The target is the UPF0102 protein D6715_14085 from Calditrichota, possibly just one domain of it: MPGRKQKTGDWGEEVAVRYLLSKGFQILERNYRGEYGGEIDIIAREGNQVVFVEVKSGRTGAYGPPEERITRRKQRQLYKIAGQYIQEHPELKTDFRFDAVIVDGTRNRFEIRHYRNAFYL

The starting design is an 86-residue minibinder: MPEVEVIRPREGLTIDVDEKEDYFIVEVKAEEGEEALEEIVLFFKIQGISESNTVEEFFEFLKKEGAKVEFVGNKLRIIAKIKKLQ

A model of the two together, with the target as the first chain:
């Protein structure tokens, strides 16, 4: 019986986490849910910035720049969820940003594209 | 300012990973083995196979795990069965 951890999405997020750790990020939270739906895949810190990270994984070269792949509706949703997190953590008096991490390919051959400041409102 | 960092396997590098419940079976082939070493270290790390940060640490890790490491000229081949990290 195959293990439950064989799904590509789970693997891609784990790769993204390890990539961020290798770049000196600190992981603050994963799969943070908004009160009204949606979630932020990874919340991290790089230096003095809180970084909200959207992870896209899959076996396709069709992933373009995040602004072409993340709708304005999704961007507004992510901002709302980020606001919820910031309100819950007033001790984080610092700048924040949104990044995207694309894990494109399979376990045997993949690439990572990390877009810093992937979008703004 | 917006920026993108891309990490991808170089030409002539393949890393085949077969993940089992308690271990990995890994085969690496690199046409330019010396040039690929730091990239191999990084990929093992982000795949969760190794915690090594330098090439020296990586070869010590491979030796400890009983991996077969072969250079034929500059072509590199690694075959290993590696226990999963805890």
């Amino acid at each position: 019986m195959p293990g439950r951890k064989q799904k590509t999405g789970d693997w891609g997020e784990e790769v993204a986490v390890r990539y961020l750790l290798s770049k000196g990020f600190q992981i603050l939270e994963r799969n943070y849910r908004g009160e009204y739906g949606g979630e932020i895949d990874i919340i991290a810190r790089e230096g003095n910035q809180v970084v909200f990270v959207e992870v896209k994984s899959g076996r396709t070269g069709a992933y373009g720049p995040p602004e072409e792949r993340i709708t304005r509706r999704k961007q507004r949703q992510l901002y709302k969820i980020a606001g919820q997190y910031i309100q819950e953590h007033p001790e984080l008096k610092t700048d924040f940003r949104f990044d995207a991490v694309i894990v494109d390919g399979t376990r045997n051959r993949f690439e990572i594209r990390h877009y810093r400041n992937a979008f703004y409102l | 300012m917006p920026e993108v960092e891309v990490i991808r396997p170089r030409e002539g590098l393949t890393i085949d990973v077969d993940e089992k419940e308690d271990y990995f079976i890994v085969e690496v082939k690199a046409e330019e083995g010396e040039e690929a070493l730091e990239e191999i270290v990084l990929f093992f790390k982000i795949q969760g196979i190794s915690e090594s940060n330098t090439v020296e640490e990586f070869f010590e890790f491979l030796k400890k795990e009983g991996a077969k490491v072969e250079f034929v000229g500059n072509k590199l081949r690694i075959i290993a069965k590696i226990k999963k990290l805890q």

The site combines a target strand, Phe110 to Arg116, with the preceding loop around Arg107 and a helix carrying Arg18, Tyr19, Ser22 and Lys23. The binder's first strand pairs with the target strand through backbone hydrogen bonds, its second strand meets the loop, and its first helix rests against the target's Phe110 and Tyr19.

Nothing here is measured: every structure and every outcome is a computed prediction. Each mutant is made from the best design so far, called the parent, and compared with it.

Q: Do phenylalanine 43 to methionine and lysine 45 to leucine leave the design binding better or worse than the parent?

A: Better, by prediction, and both are carried forward. In the binder's first helix, Met43 lies against the target's Phe110, as the phenylalanine did. Lys45 only grazed the target's Arg18, while Leu45 brushes both Arg18 and Ser22. Flexible methionine may fit the ring more comfortably, or removing a positive charge near an arginine may help, but the two effects can't be separated.

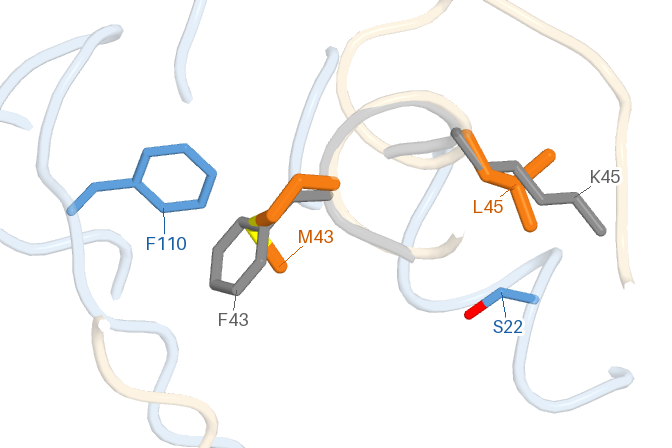
Phenylalanine 43 to methionine and lysine 45 to leucine, with old side chains gray, new ones orange, and the target's Ser22 and Phe110 blue. Only one of the repeated predictions is pictured each time, with dashes for its possible hydrogen bonds; the text counts only contacts that most of the models share.

Q: Is the glutamate 39 to aspartate mutant expected to keep, gain or lose binding?

A: It is expected to gain binding, and becomes the parent. This first-helix side chain gets shorter and keeps its charge. Neither version touches the target consistently, so the contacts don't explain the gain.

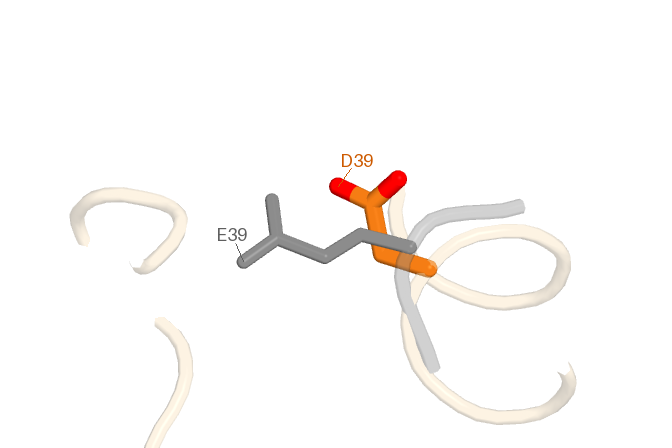
Glutamate 39 to aspartate, with no target residue near enough to draw.

Q: Should I worry that isoleucine 7 to methionine and glycine 48 to aspartate might wreck binding?

A: Yes, binding is predicted to worsen sharply. On the first strand, Met7 keeps the backbone hydrogen bond to the target's Ile112, but packs against Phe110 and Ile112 instead of Tyr19. The binder's Glu5 also loses its hydrogen bond to that tyrosine. In a binder loop, Asp48 forms a salt bridge with the target's Arg18, which glycine hardly reached. Losing the Tyr19 contacts may outweigh the gains, or the loop may need glycine's flexibility.

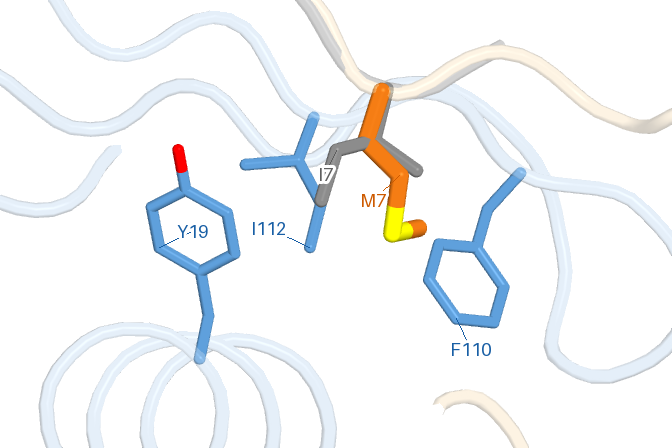
Isoleucine 7 to methionine beside the target's Tyr19, Phe110 and Ile112.

Q: What is your best estimate for isoleucine 46 to glutamate with glutamine 47 to phenylalanine: does the pair strengthen, weaken or preserve binding?

A: It weakens binding greatly, by this prediction, and the mutant can't be placed reliably on the target. In the parent's first helix, Ile46 nestles against the target's Arg18, Tyr19 and Phe110, while Gln47 touches Phe110 and hydrogen bonds to the Arg107 backbone. A charge probably sits badly among those rings, and a phenylalanine side chain cannot make that bond.

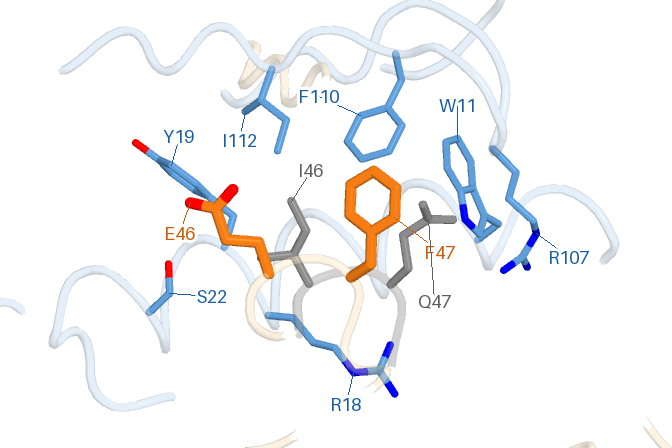
Isoleucine 46 to glutamate and glutamine 47 to phenylalanine, laid onto the parent's pose near the target's Arg18, Tyr19, Arg107 and Phe110.

Q: Does glutamate 19 to arginine compromise recognition of the target?

A: Yes, predicted recognition is badly compromised. The binder's Glu19, on its second strand, forms a salt bridge with the target's Arg107. Arginine would replace that attraction with two neighbouring positive charges, which may be why no dependable binding arrangement emerges.

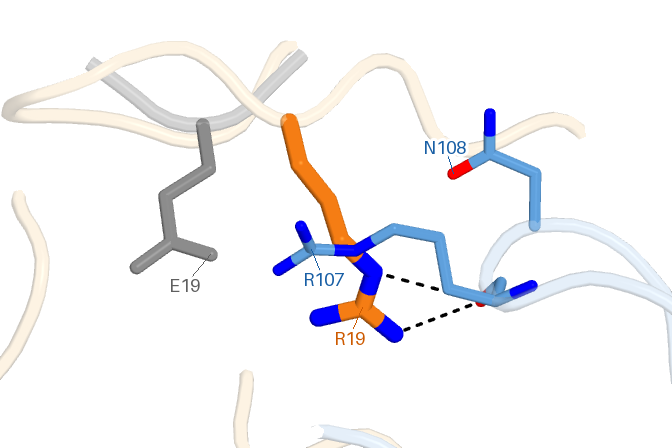
Glutamate 19 to arginine beside the target's Arg107 and Asn108.

Q: Is the mutant with valine 4 to serine and glutamate 5 to threonine a stronger binder than the parent?

A: No, it is predicted to be far weaker. Both sit on the first strand. Ser4 still touches the target's Tyr115, though with less nonpolar surface than valine. Thr5 keeps the backbone pairing with the target's His114 but loses glutamate's hydrogen bond to Tyr19 and salt bridges to Lys23 and Arg116. The binder's Arg8 also ends up near the like-charged target Arg113. Backbone pairing alone seems insufficient, though either substitution could be responsible.

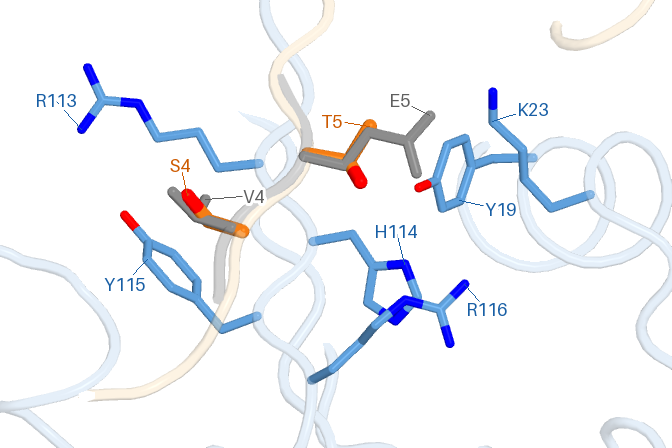
Valine 4 to serine and glutamate 5 to threonine, with the target's Tyr19, Lys23, Tyr115 and Arg116.

Q: With glutamate 5 to glutamine and isoleucine 46 to glutamate, does the design hold the target more or less tightly than the parent does?

A: Far less tightly, as computed, with no trustworthy model of the complex. Glutamine lacks the charge behind Glu5's salt bridges to the target's Lys23 and Arg116, while Glu46 would put an acid where isoleucine meets the target's aromatic rings. Either could be costly.

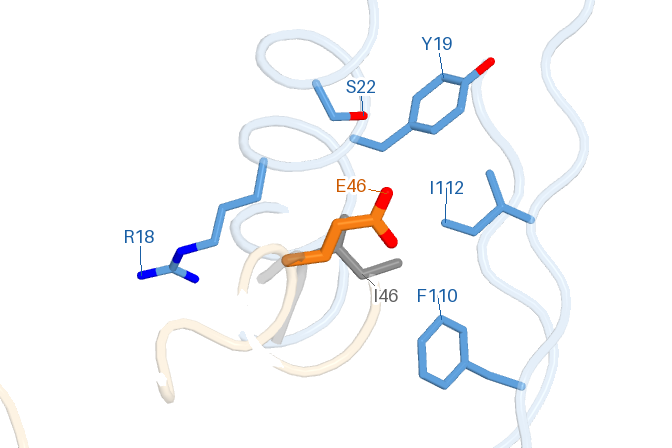
Isoleucine 46 to glutamate, laid onto the parent's pose near the target's Arg18, Tyr19 and Phe110.

Q: With valine 17 to leucine and phenylalanine 24 to tyrosine, should the design keep, gain or lose binding?

A: It is expected to keep about the same binding, so the parent stays. On the second strand, Leu17 preserves valine's packing against the target's Arg107 and its backbone hydrogen bond to Asn108. On the third, Phe24 only skims that arginine, and Tyr24 makes no lasting contact. Elsewhere, the binder's Ile46 trades the target's Arg18 for Val15 and Ile112, and its Gln47 gains a hydrogen bond to the target's Trp11, with no apparent net benefit.

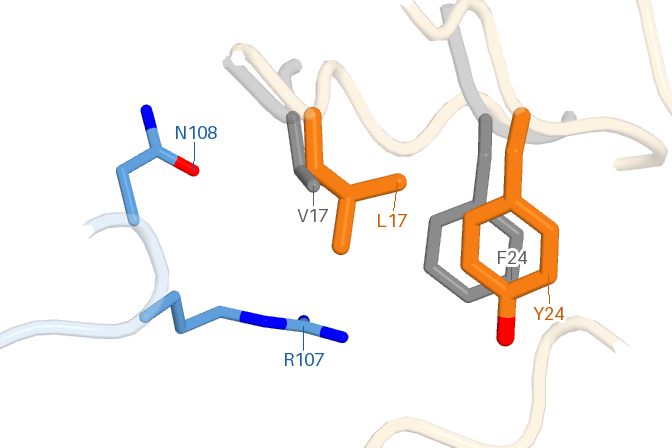
Valine 17 to leucine and phenylalanine 24 to tyrosine, with the target's Arg107 and Asn108.

Q: I'm worried glutamate 19 to phenylalanine might wreck binding. Should I be?

A: Yes, predicted binding falls steeply, and the binder's placement becomes uncertain. An aromatic ring can stack against arginine, but here that seems a poor replacement for the salt bridge to the target's Arg107.

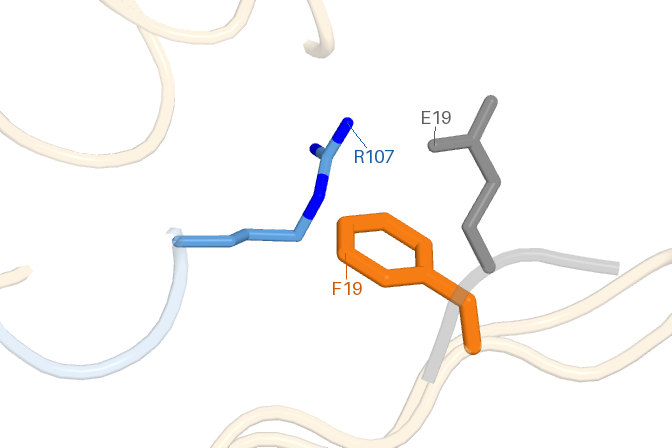
Glutamate 19 to phenylalanine, laid onto the parent's pose beside the target's Arg107.

Q: By your best estimate, does methionine 43 to valine strengthen, weaken or preserve binding?

A: It weakens binding greatly, by this calculation. Val43 still touches the target's Phe110, and the binder's Ile7 even gains packing against the target's Ile112, so the contacts don't account for the drop. Valine is shorter than methionine or the original phenylalanine and branches next to the backbone, so it may cover the ring less well or unsettle the helix.

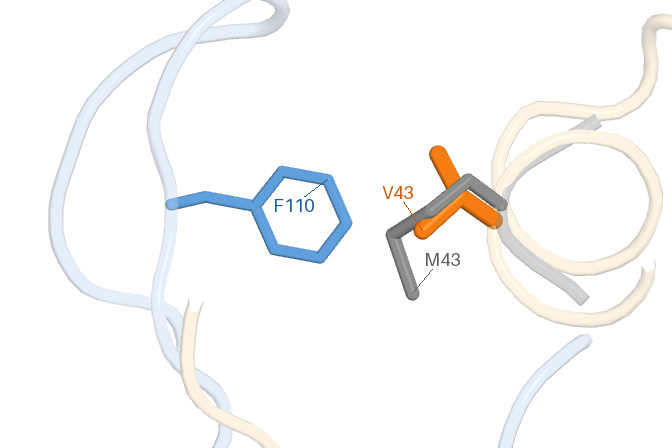
Methionine 43 to valine beside the target's Phe110.

Q: Does glutamate 19 to serine compromise recognition?

A: Yes, severely in the prediction, which finds no convincing bound position. Serine is polar, but short and uncharged, so it cannot reproduce the salt bridge to the target's Arg107. Polarity alone appears not to be enough.

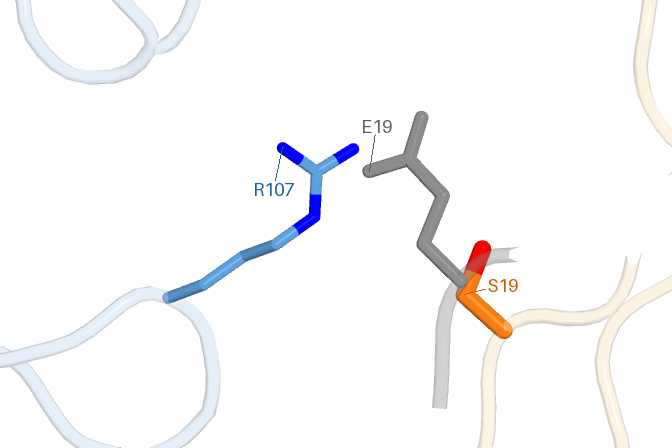
Glutamate 19 to serine beside the target's Arg107.

Q: Do glutamate 5 to tyrosine and methionine 43 to valine give a stronger binder than the parent?

A: No, a far weaker one is predicted, and its contacts are too uncertain to read. Tyrosine cannot form Glu5's salt bridges to the target's Lys23 and Arg116. However, Val43 is already very damaging alone, so this mutant says little about Tyr5 itself.

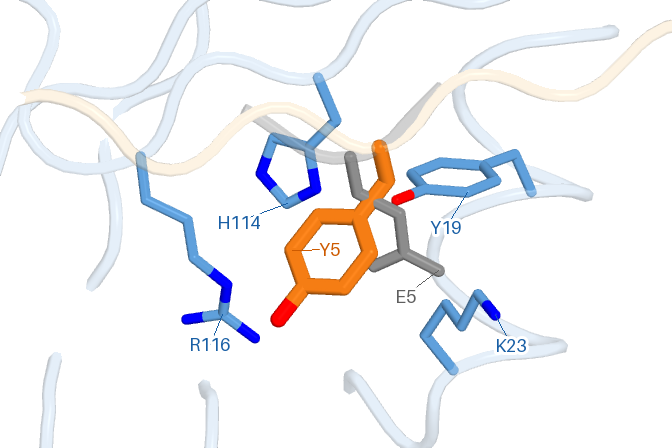
Glutamate 5 to tyrosine, with the target's Tyr19, Lys23, His114 and Arg116.

Q: Does arginine 8 to lysine leave the design binding the target better or worse than the parent?

A: Neither; modelled binding looks about equal, and the parent stays. This binder loop residue still leans on the target's Glu111 but loses its salt bridge to it. That bridge seems to add little, at least while a positive side chain remains nearby.

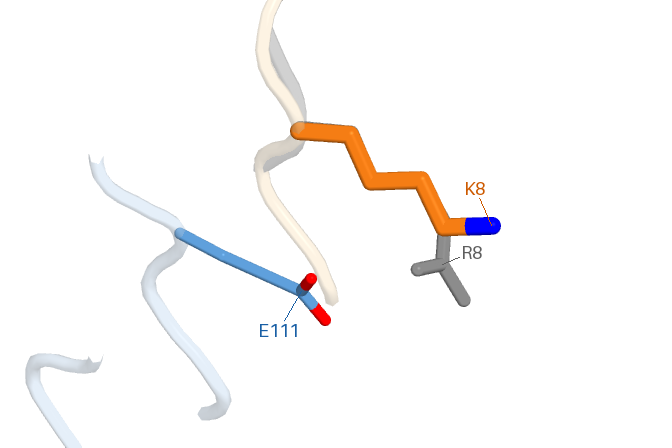
Arginine 8 to lysine beside the target's Glu111.

Q: Would you expect the phenylalanine 58 to leucine mutant to keep, gain or lose binding?

A: It is predicted to keep it, and is not carried forward. Neither residue, in the binder's second helix, makes a persistent target contact, and the fold presumably tolerates one hydrophobic side chain in place of another.

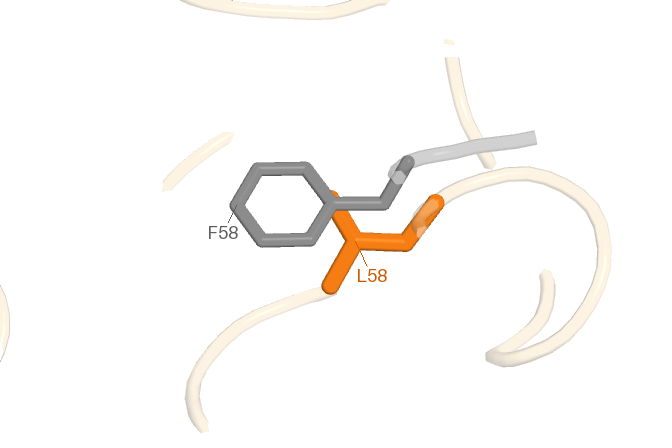
Phenylalanine 58 to leucine, with no target residue close enough to show.

Q: Should I be nervous about what valine 72 to glutamate does to binding?

A: No, it seems to leave predicted binding alone, and the parent is unchanged. This fourth-strand position has no regular contact with the target before or after, so the new charge probably has little to act on there.

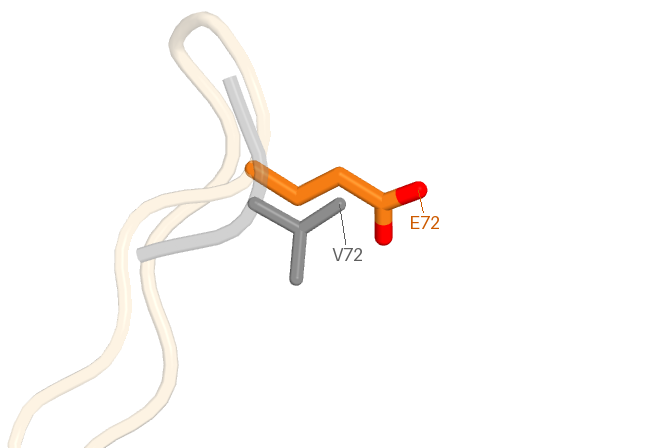
Valine 72 to glutamate, with no target residue within drawing range.

Q: Would you estimate that leucine 42 to tyrosine strengthens, weakens or preserves binding?

A: It strengthens binding, by this prediction, and the mutant becomes the parent. From the binder's first helix, Leu42 scarcely reaches the target's Ser22. Tyr42 both packs against that serine and hydrogen bonds to it, while the binder's Ile7 gains packing against the target's Ile112. Tyrosine's longer reach and hydroxyl tip plausibly suit this small polar partner.

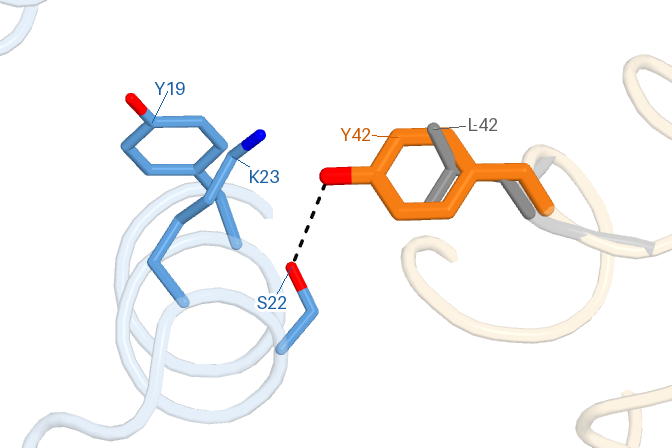
Leucine 42 to tyrosine, with the target's Tyr19, Ser22 and Lys23.

Q: Does glutamate 19 to leucine compromise recognition of the target?

A: Yes, computed recognition suffers heavily, and no well-defined complex results. Glu19 both packs against the target's Arg107 and pairs with its charge. Leucine could offer only the packing. Like arginine, phenylalanine and serine, it lacks the negative charge, the likeliest common cause of these losses.

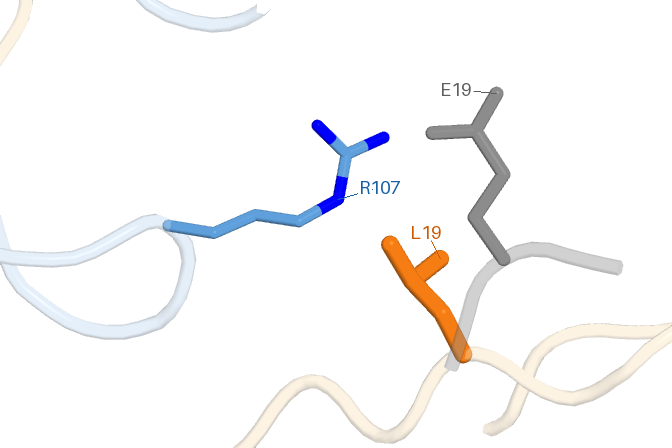
Glutamate 19 to leucine, laid onto the parent's pose beside the target's Arg107.

The best design overall carries glutamate 39 to aspartate, leucine 42 to tyrosine, phenylalanine 43 to methionine and lysine 45 to leucine. It is predicted to bind far better than the starting design, and its interface is modelled with confidence.

Its sequence is: MPEVEVIRPREGLTIDVDEKEDYFIVEVKAEEGEEALEDIVYMFLIQGISESNTVEEFFEFLKKEGAKVEFVGNKLRIIAKIKKLQ

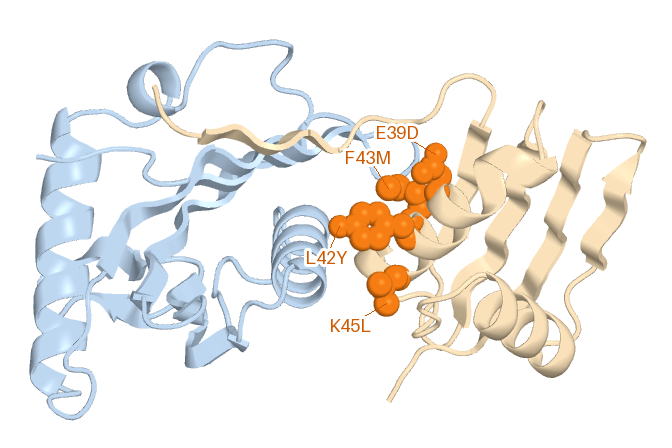
The whole final complex, with the target pale blue, the binder pale orange, and side chains that differ from the start as orange spheres.

For this target, the predictions favor a binder strand whose positions 3, 5 and 7 pair with the backbone of the target's Arg116, His114 and Ile112. They also favor acids facing the target's basic residues. The clearest case is the binder's Glu19 opposite the target's Arg107. Glutamate at binder position 5, facing the target's Tyr19 and Lys23, and isoleucine at 7 also look worth keeping, though each is only ever changed alongside another residue.

On the binder's first helix, the predictions favor Met43, Ile46 and Gln47 around the target's Phe110, and Tyr42 reaching the target's Ser22. The binder's Asp39 helps for no visible reason, while Leu45 has no separate test. Positions 8, 17, 24, 58 and 72 tolerate the substitutions tried. The changes to avoid are removing the negative charge at 19, putting valine at 43 and, judging from paired substitutions, removing the acid at 5 or adding one at 46.